# Successive Mutations of a Minibinder against Ferrous Iron Transport Protein A

The target was ferrous iron transport protein A from an Anaerolineales bacterium.

Target sequence: MWKNYGSGGGNGRLPPINRMKISLNNLQPGDVAQITAIDTQNSARLDKLASLGLVPGSLIRLQQRRPAYVVRVGETQLSLDDAVAREILVQPIAEQ

Starting binder, the first reference: EERYEVIYHDPDIGMIFVRDKETGKPVQPAAPGSKKEQEALADLMERWPTMSEEEVKAEIKKILNQ

Predicted starting complex, target first:
């Protein structure tokens, strides 16, 4: 019988701490998450995302998944394609 | 069901324009990186109702290739 550290029981769908890096494309509409990293080799894309507020530490809310990922960052609503959404790593935030 | 529809998609740069079917206006894509590109896209979005889809696609490519 094994036990989870730091977990008192059914605290939602959060993965183990060492597996909380998921990409934005795995969120569901209504989810809020904090950006942890932008995993891209394209420096121009990284710069463009940063200029729009898509940087580590920013909060992001997924509004729609289809036909594009429509998200909100601050007061800005943005559309992302699937490739960009897969490069944005997030930590989901459970709100009560 | 589908609030948005795809108007333009350039997968090479990760840019996707969708139109909000209820307002008829596009959602800002996350592709532009500079203030100049953002200003140019804002100008395009203002002119959008007077342009054909092909004209919009050409202008987007022009803005992003600067």
């Amino acid at each position: 019988m094994w036990k989870n550290y730091g977990s008192g029981g059914g605290n939602g769908r959060l993965p183990p701490i060492n597996r909380m890096k998921i990409s934005l494309n795995n969120l569901q509409p209504g989810d809020v998450a904090q950006i942890t990293a932008i995993d891209t080799q394209n420096s121009a894309r990284l710069d463009k995302l940063a200029s729009l507020g898509l940087v580590p530490g920013s909060l992001i809310r997924l509004q729609q998944r289809r036909p594009a990922y429509v998200v909100r960052v601050g007061e800005t609503q943005l559309s992302l394609d699937d490739a960009v959404a897969r490069e944005i790593l997030v930590q989901p935030i459970a709100e009560q | 069901e589908e609030r948005y529809e795809v108007i333009y998609h350039d997968p090479d740069i990760g840019m996707i324009f969708v139109r909000d079917k209820e307002t008829g206006k596009p959602v800002q894509p996350a592709a532009p990186g500079s203030k100049k590109e953002q200003e140019a896209l804002a100008d395009l979005m203002e002119r959008w109702p007077t342009m054909s889809e092909e004209e919009v696609k050409a202008e987007i490519k022009k803005i992003l290739n600067q």

All structures and binding outcomes described here were computed by models; none was measured.

## p.Val6Lys and p.Pro32Gly

The binder was changed by p.Val6Lys in its first strand and p.Pro32Gly in a loop. What followed for predicted binding was a large enhancement, and both mutations entered the reference. Val6 had packed against target Pro67, and Lys6 did the same. Pro32 had made only slight contact with target Lys48, Ser51 and Leu52, and Gly32 kept just the slight contact with Lys48. These contacts do not account for so large a gain. Glycine is more flexible than proline, which may have let the loop settle better, but the two mutations were not separated.

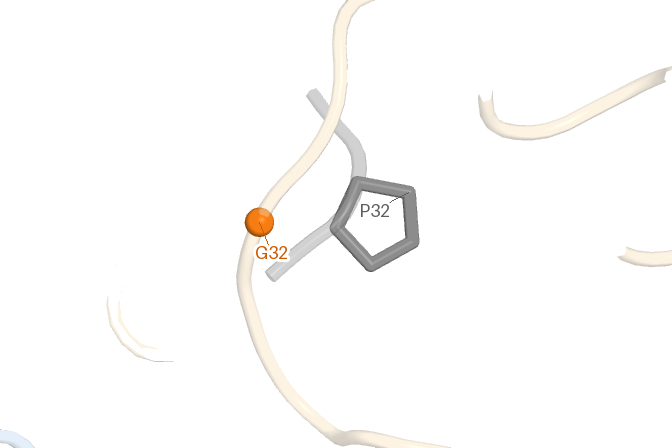
Close-up of p.Pro32Gly, with the old binder laid onto the new pose (old side chain gray, new one orange, target residues blue); no target residue is close enough to be drawn. Here and below, any dashes link polar atoms that lie close in one sampled model; the text counts only contacts that most of the models share.

## p.His9Gln and p.Val18His

The p.His9Gln and p.Val18His changes, in neighboring strands of the binder, were together predicted to hurt binding badly, and the reference stood. His9 had both packed against target Asp81 and hydrogen-bonded to it; Gln9 kept only the hydrogen bond. Val18 had lain lightly against the target, whereas His18 packed on target Pro67. The binder also shifted in its modelled pose. Ile13 lost its backbone hydrogen bond to target Arg45, Ile16 its packing on Ser79, and Gln28 its packing on Leu78. The larger, more polar histidine at position 18 may have forced the shift, though the loss could equally stem from position 9.

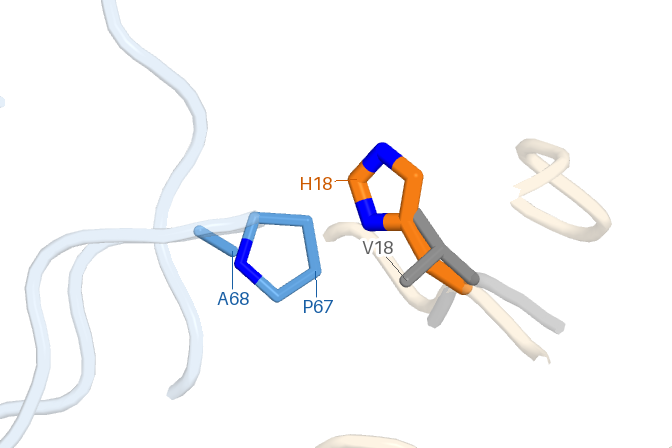
Close-up of p.Val18His, with the old binder laid onto the new pose, showing target Pro67 and Ala68.

## p.Glu5Ala and p.Met15Val

What the mutant carrying p.Glu5Ala and p.Met15Val did to predicted binding, relative to the reference, was to reduce it greatly. Neither mutation was retained. Glu5, in the first strand, had only grazed target Pro67, and Met15, in the second, had only grazed target Asp81. The model could not place this mutant reliably on the target, so its new contacts cannot be read. Such light original contacts do not explain the size of the loss.

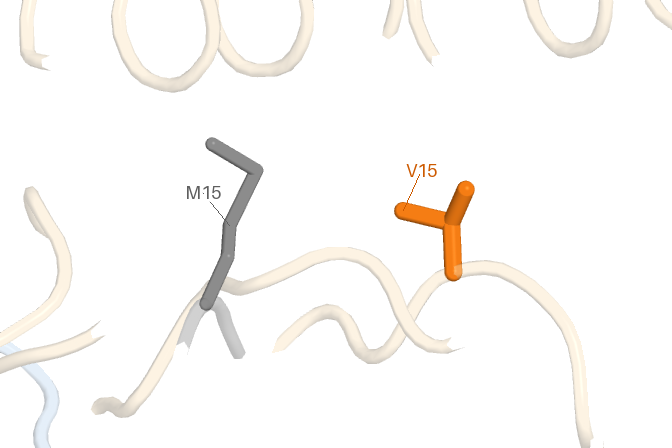
Close-up of p.Met15Val, with the mutant laid onto the pose of the earlier design; no target residue is close enough to be drawn.

## p.Asp12Lys and p.Lys62Arg

The mutant with p.Asp12Lys in a loop and p.Lys62Arg in the second helix was one to keep: it was predicted to bind the target better than the reference, and it became the new one. Neither residue touched the target consistently before or after mutation. The first mutation reversed a charge, while the second preserved one. The only recorded gain lay elsewhere, where the backbone of Gly32 formed a hydrogen bond to target Lys48. That bond may have contributed, but the contacts do not show how either mutation would have produced it.

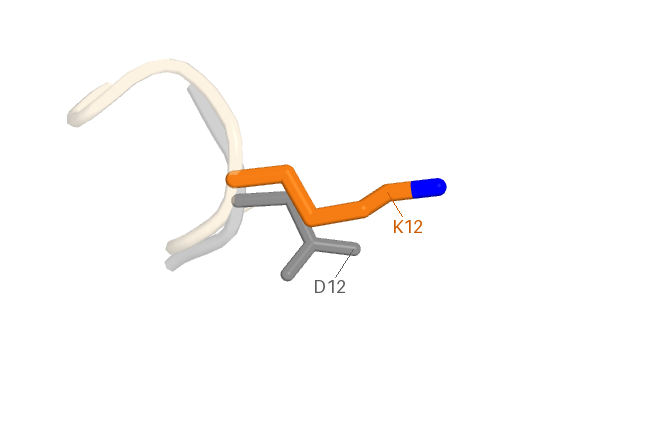
Close-up of p.Asp12Lys; no target residue is close enough to be drawn.

## p.Lys6Trp and p.Gln38Glu

Status of p.Lys6Trp with p.Gln38Glu: predicted affinity fell far below that of the reference, which was left unchanged. Trp6 still packed on target Pro67, as Lys6 had. In the first helix, Glu38 kept the packing of Gln38 on target Lys48 and added a salt bridge to it, as its negative charge allows. Away from both sites, Ala30 lost its packing on target Leu78. The added salt bridge evidently did not offset whatever was lost in the model, and the contacts do not show which mutation was responsible.

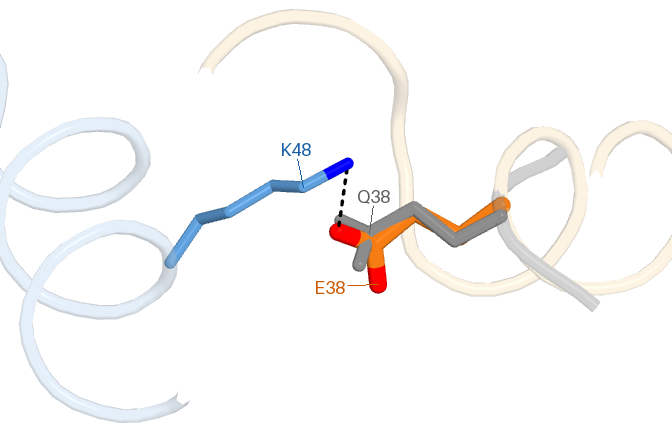
Close-up of p.Gln38Glu, showing target Lys48.

## p.Tyr4Leu and p.Gly14His

The mutant combining p.Tyr4Leu in the first strand with p.Gly14His in the second was predicted to be much looser than the reference, and was set aside. Tyr4 had packed on target Gln64 and Val70 and hydrogen-bonded to Gln77. Leu4 packed on Gln64, Pro67 and Val70 but, having no polar group in its side chain, lost the bond to Gln77. His14 made more contact than glycine had, packing on target Arg45, Asp81 and Ala83 and hydrogen-bonding to Asp81. Meanwhile, the backbone hydrogen bonds from Ile13 to Arg45 and from Gly32 to Lys48 disappeared. The lost tyrosine bond is one plausible cause among several.

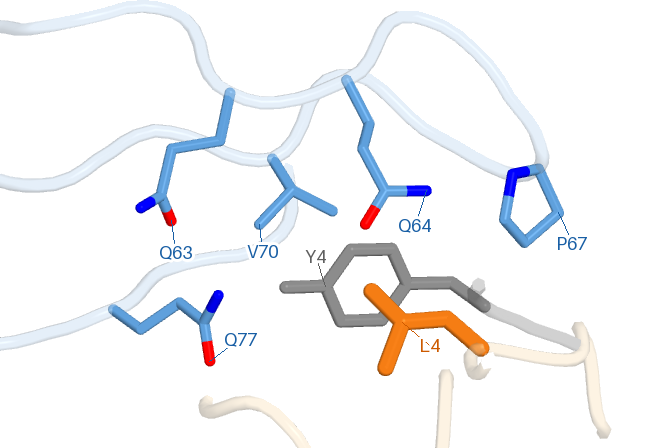
Close-up of p.Tyr4Leu, showing target Gln63, Gln64, Pro67, Val70 and Gln77.

## p.Val18Ser and p.Ala31Leu

The binder was changed by p.Val18Ser in the second strand and p.Ala31Leu in a loop. What followed was a large predicted impairment, and the reference was unaltered. Ser18 formed a hydrogen bond to target Ser79, where Val18 had made only slight contacts. Leu31 widened the contact of Ala31 with target Val84 to include Arg45, Lys48 and Leu49. Tyr4 also gained a backbone hydrogen bond to Gln64 and packing on Gln77. Against this, the backbone bonds from Ile13 to Arg45 and from Ile16 to Ser79 were lost, as was the packing of Ala30 on Leu78. The bulkier leucine may have displaced the neighboring backbone.

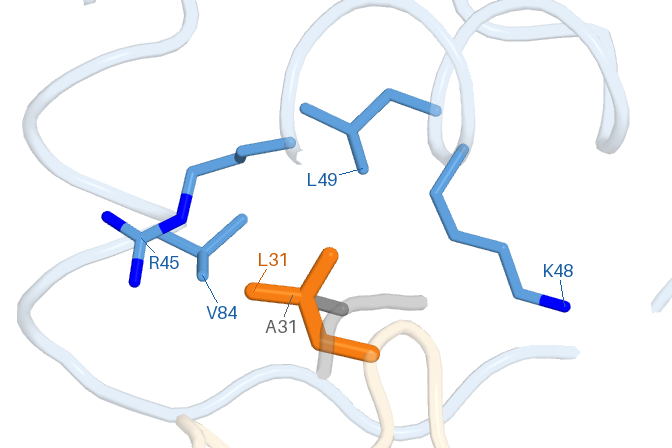
Close-up of p.Ala31Leu, showing target Arg45, Lys48, Leu49 and Val84.

## p.His9Phe and p.Gln28Met

Together, p.His9Phe and p.Gln28Met seemed to hurt predicted binding severely, and neither was adopted. Phe9 still packed on target Asp81 but could not replace the hydrogen bond of His9. In the loop, Met28 preserved both the packing of Gln28 on target Leu78 and the backbone-to-backbone hydrogen bond with Ser79. The visible change thus lay at position 9, where a nonpolar ring is a poor partner for an acidic residue. This makes p.His9Phe the likelier cause, without proving it.

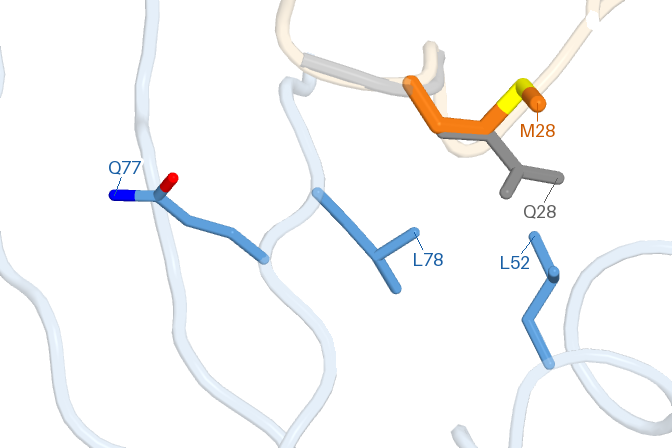
Close-up of p.Gln28Met, showing target Leu52, Gln77 and Leu78.

## p.Ile13Ala and p.Ala30Gly

What the mutant with p.Ile13Ala and p.Ala30Gly, both in loops, did to predicted binding was to reduce it far below the reference, which remained in place. Ala13 kept the backbone hydrogen bond of Ile13 to target Arg45. Gly30 kept the backbone pairing with Ser79 but lost the packing of Ala30 on Leu78 and Leu80. Tyr4 gained packing on Pro67, while Gly32 lost its backbone bond to Lys48. The loss of nonpolar surface at position 30 may have contributed.

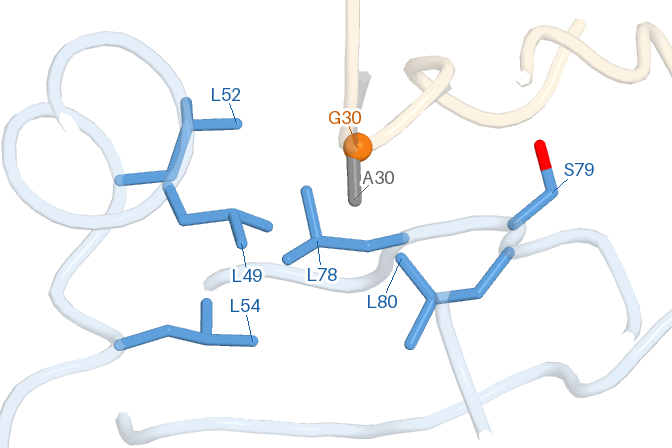
Close-up of p.Ala30Gly, showing target Leu49, Leu52, Leu54, Leu78, Ser79 and Leu80.

## p.Gly14Gln and p.Ile16Asn

The mutant carrying p.Gly14Gln and p.Ile16Asn, both in the second strand, was one to drop: it was predicted to bind the target far worse than the reference. Gln14 hydrogen-bonded to target Arg45 and packed on Asp81 and Ala83, where glycine had made only slight contacts. Asn16 kept the backbone bond of Ile16 to Ser79 and the packing on Ala68, Leu80 and Asp81. It lost the packing on Ser79 but added a side-chain bond to the backbone of Leu80. Tyr4 gained a backbone bond to Gln64, and Val18 gained packing on Ser79. Elsewhere, the backbone bonds from Ile13 to Arg45 and from Gly32 to Lys48 vanished, as did the packing of Ala31 on Val84. Polar asparagine probably suited the nonpolar Ala68 and Leu80 less well than isoleucine.

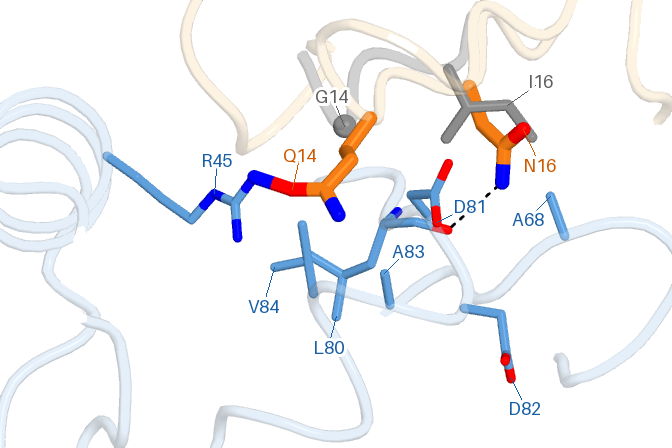
Close-up of p.Ile16Asn and p.Gly14Gln, showing target Arg45, Ala68, Leu80, Asp81, Asp82, Ala83 and Val84.

## p.Arg3Tyr and p.His9Ser

Status of p.Arg3Tyr with p.His9Ser: predicted affinity was greatly diminished, and the reference was kept. Arg3, in a loop, had only brushed target Gln64, whereas His9 had packed on and hydrogen-bonded to target Asp81. The modelled placement of the mutant was too uncertain for its contacts to be read. Serine is much smaller than histidine and lacks its ring, so it may not have been able to fill the same role against Asp81.

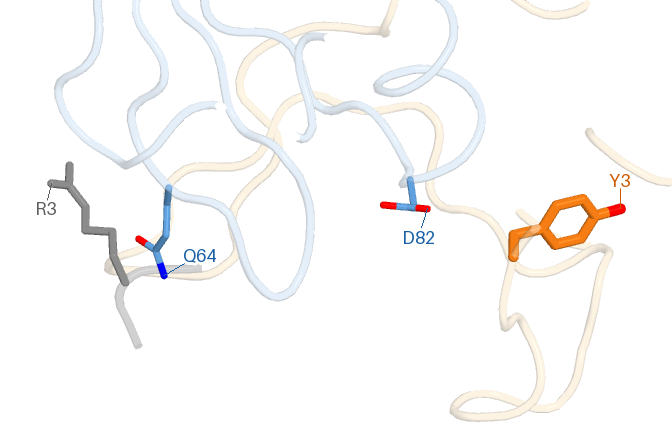
Close-up of p.Arg3Tyr, with the mutant laid onto the pose of the earlier design, showing target Gln64 and Asp82.

## p.Pro11Asn and p.Gly32Gln

The mutant with p.Pro11Asn and p.Gly32Gln, both in loops, was predicted to be much looser than the reference and was not carried forward. Asn11 grazed target Asp81 just as Pro11 had. Gln32 packed its side chain on target Lys48, but the backbone hydrogen bond made there by Gly32 was lost, along with the packing of Ala31 on Val84. The added side chain may have kept the loop backbone from its former position.

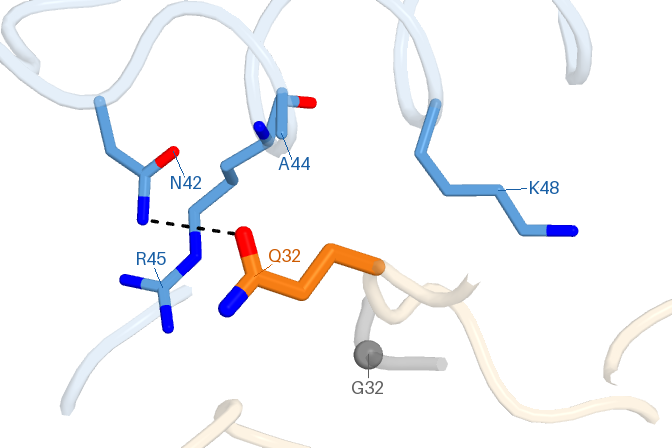
Close-up of p.Gly32Gln, showing target Asn42, Ala44, Arg45 and Lys48.

## p.Tyr4Leu and p.Ile13Phe

The binder was changed by p.Tyr4Leu and p.Ile13Phe. What followed for predicted binding was a severe impairment, and the reference persisted. Leu4 packed only on target Pro67, losing the contacts of Tyr4 with Gln64 and Val70 and its hydrogen bond to Gln77. Phe13 packed on Ala44, Arg45 and Lys48 but gave up the backbone bond of Ile13 to Arg45. The pose shifted: Pro11 and Lys12 made new backbone bonds to Arg45, and Lys12 another to Asn42. Ile16 lost its backbone bond to Ser79, and Val27 its packing on Gln77 and Leu78. The bulk of phenylalanine may have driven the shift.

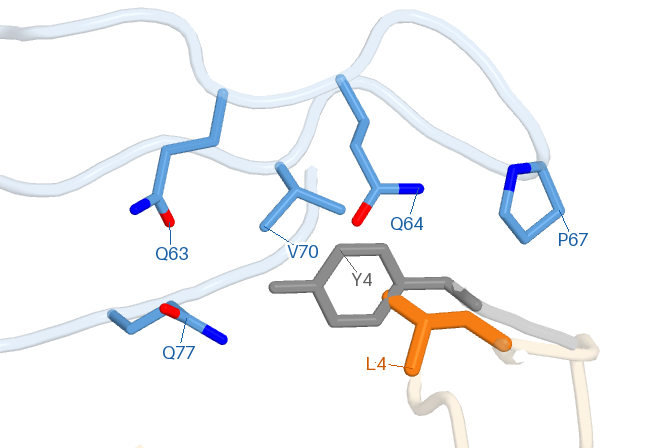
Close-up of p.Tyr4Leu, showing target Gln63, Gln64, Pro67, Val70 and Gln77.

## p.Val27Ala and p.Ala31Gly

The p.Val27Ala and p.Ala31Gly changes, in the same loop, were together predicted to hurt binding badly, and both were discarded. Val27 had packed on target Gln77, Leu78 and Ser79; Ala27 only grazed Gln77. Gly31 lost the packing of Ala31 on Val84, keeping slight contacts with Gln77 and Leu78. Tyr4 lost its hydrogen bond to Gln77, and Ala30 its packing on Leu78 and Leu80. Both mutations removed nonpolar side-chain surface, which probably weakened the loop's hold.

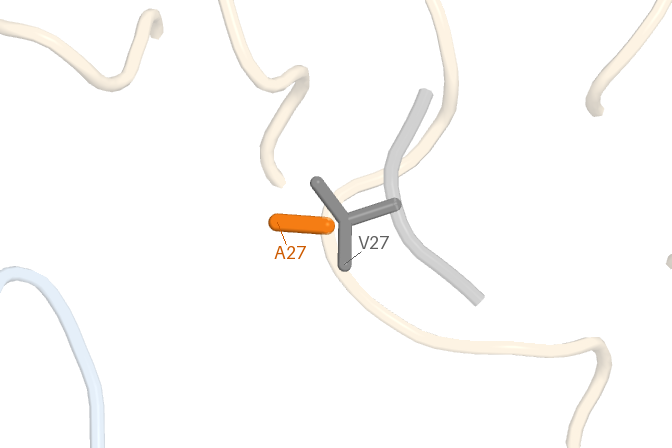
Close-up of p.Val27Ala, with the old binder laid onto the new pose; no target residue is close enough to be drawn.

## p.Glu2Met and p.Ala30Ile

What the mutant with p.Glu2Met and p.Ala30Ile did to predicted binding, relative to the reference, was to lower it greatly. The reference was retained. Glu2 had only skimmed target Gln64, and Met2 made no lasting contact. Ile30 reached target Leu49, Leu52, Leu80 and Val84, but lost the packing of Ala30 on Leu78 and its backbone pairing with Ser79. The packing of Ala31 on Val84 and the backbone bond from Gly32 to Lys48 also went. Isoleucine was probably too large for the loop to keep its backbone pairing.

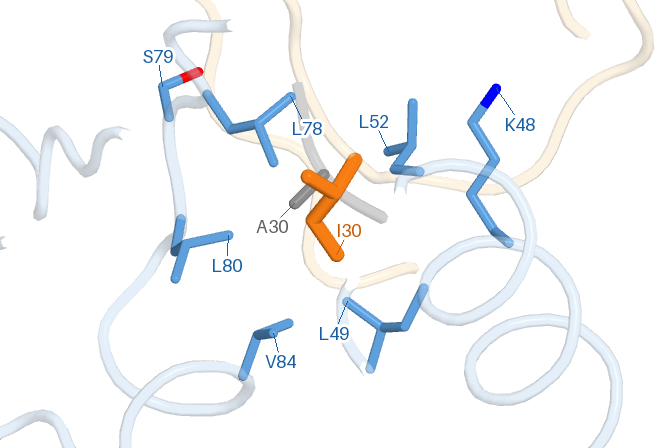
Close-up of p.Ala30Ile, showing target Lys48, Leu49, Leu52, Leu78, Ser79, Leu80 and Val84.

## p.Ile16Val and p.Gly32Ala

The mutant combining p.Ile16Val with p.Gly32Ala was another to drop, predicted to bind the target far worse than the reference. Val16 reproduced every listed contact of Ile16: packing on target Ala68, Ser79, Leu80 and Asp81, and the backbone bond to Ser79. Ala32 packed on Lys48 but lost the backbone bond of Gly32, and Ala31 lost its packing on Val84. Even a small side chain at position 32 may have disturbed the loop, although a contribution from the shorter valine cannot be excluded.

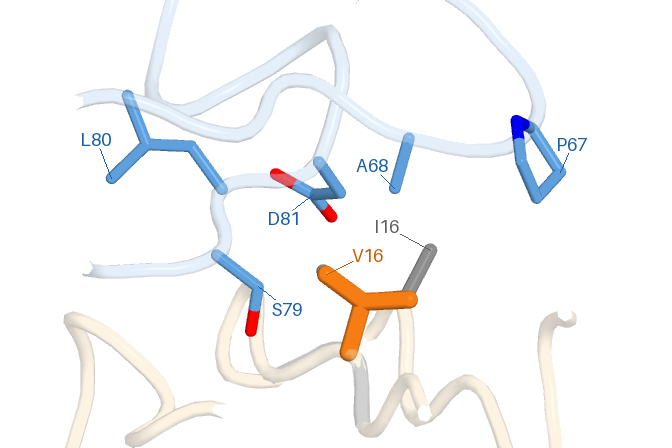
Close-up of p.Ile16Val, showing target Pro67, Ala68, Ser79, Leu80 and Asp81.

## p.Ile13Val and p.Ala30Ser

Status of p.Ile13Val with p.Ala30Ser: predicted affinity was far lower than that of the reference, which did not change. Val13 kept the backbone bond to target Arg45. Ser30 kept the backbone pairing with Ser79, added a side-chain bond to the backbone of the same residue and still packed on Leu80, but no longer on Leu78. Ala31 lost its packing on Val84, and Gly32 its backbone bond to Lys48. The polar hydroxyl of serine was probably less suited than alanine to a site lined by leucines.

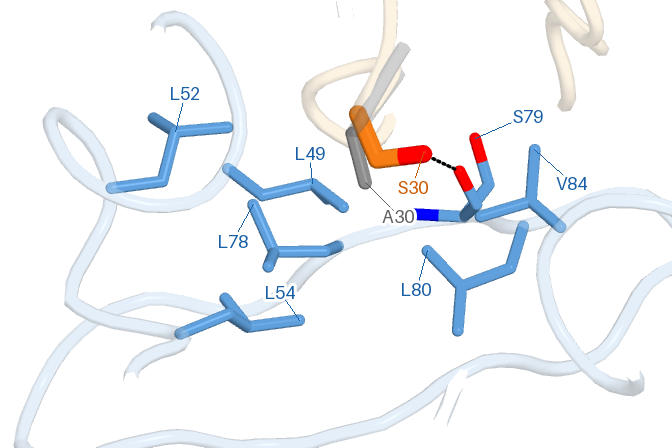
Close-up of p.Ala30Ser, showing target Leu49, Leu52, Leu54, Leu78, Ser79, Leu80 and Val84.

## p.Pro11Ala and p.Val27Thr

The mutant with p.Pro11Ala and p.Val27Thr was predicted to be much looser than the reference, and neither mutation was kept. Pro11 had only grazed target Asp81, while Val27 had packed on Gln77, Leu78 and Ser79. No dependable placement emerged from the model, so the new contacts are unknown. Threonine is close to valine in size but more polar, which may have made it a weaker partner for Leu78.

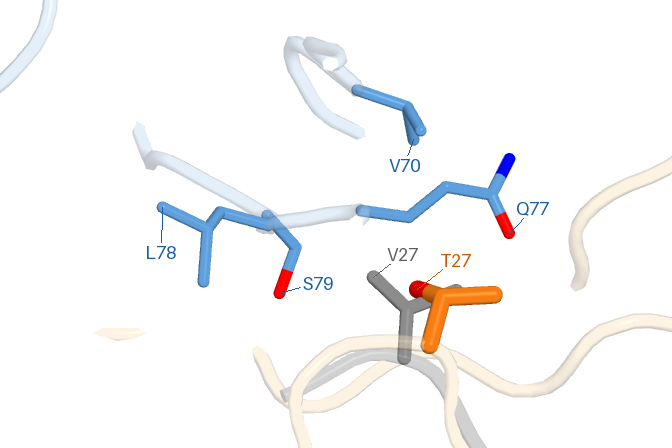
Close-up of p.Val27Thr, with the mutant laid onto the pose of the earlier design, showing target Val70, Gln77, Leu78 and Ser79.

## The Final Design

The best design was the reference carrying p.Val6Lys, p.Pro32Gly, p.Asp12Lys and p.Lys62Arg. It was predicted to bind far better than the starting binder.

Final binder: EERYEKIYHDPKIGMIFVRDKETGKPVQPAAGGSKKEQEALADLMERWPTMSEEEVKAEIKRILNQ

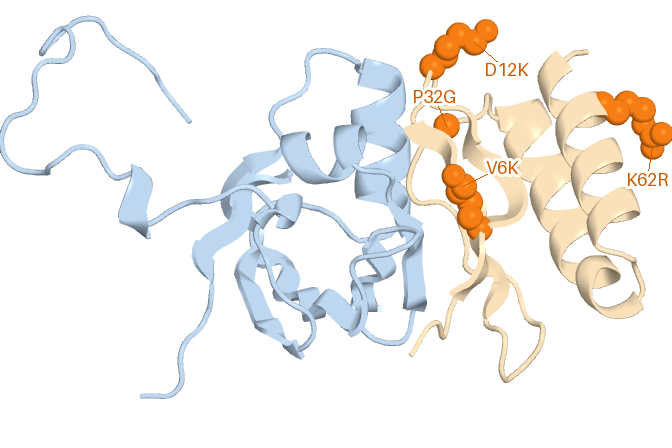
The whole final complex, with the target in pale blue, the binder in pale orange and the side chains that differ from the start as orange spheres.

## What This Target Favors in a Binder

Because the mutations were always made in pairs, the lessons below are what the predictions favor, not proven effects of single residues.

The interface was carried by two binder strands and the loop from Val27 to Gly32. At position 4, the predictions favored tyrosine, which packed on target Gln64 and Val70 and hydrogen-bonded to Gln77; both mutants with leucine there lost that bond. At position 9, they favored histidine, which both packed on and hydrogen-bonded to target Asp81. Glutamine and phenylalanine each kept only one of these contacts, and serine gave no reliable pose. At position 16, isoleucine suited target Ala68 and Leu80, although valine made the same listed contacts in a mutant that also fared badly.

The loop appeared to need small or compact nonpolar side chains: valine at 27, and alanine at 30 and 31. Both larger and smaller replacements at 30 and 31 accompanied large predicted losses, as did serine at 30. Glycine was favored at 32, where proline, glutamine and alanine all belonged to poorer designs. Lysine at positions 6 and 12 and arginine at 62 came with predicted gains, for reasons the contacts leave largely unexplained.

New contacts were not a reliable guide. Side chains added at position 14, the salt bridge from Glu38 and the wider packing of Leu31 all appeared in mutants predicted to be much worse. The predictions therefore favor preserving the backbone hydrogen bonds to target Arg45, Lys48 and Ser79, and avoiding bulk or polarity in the loop that faces Leu78 and Leu80.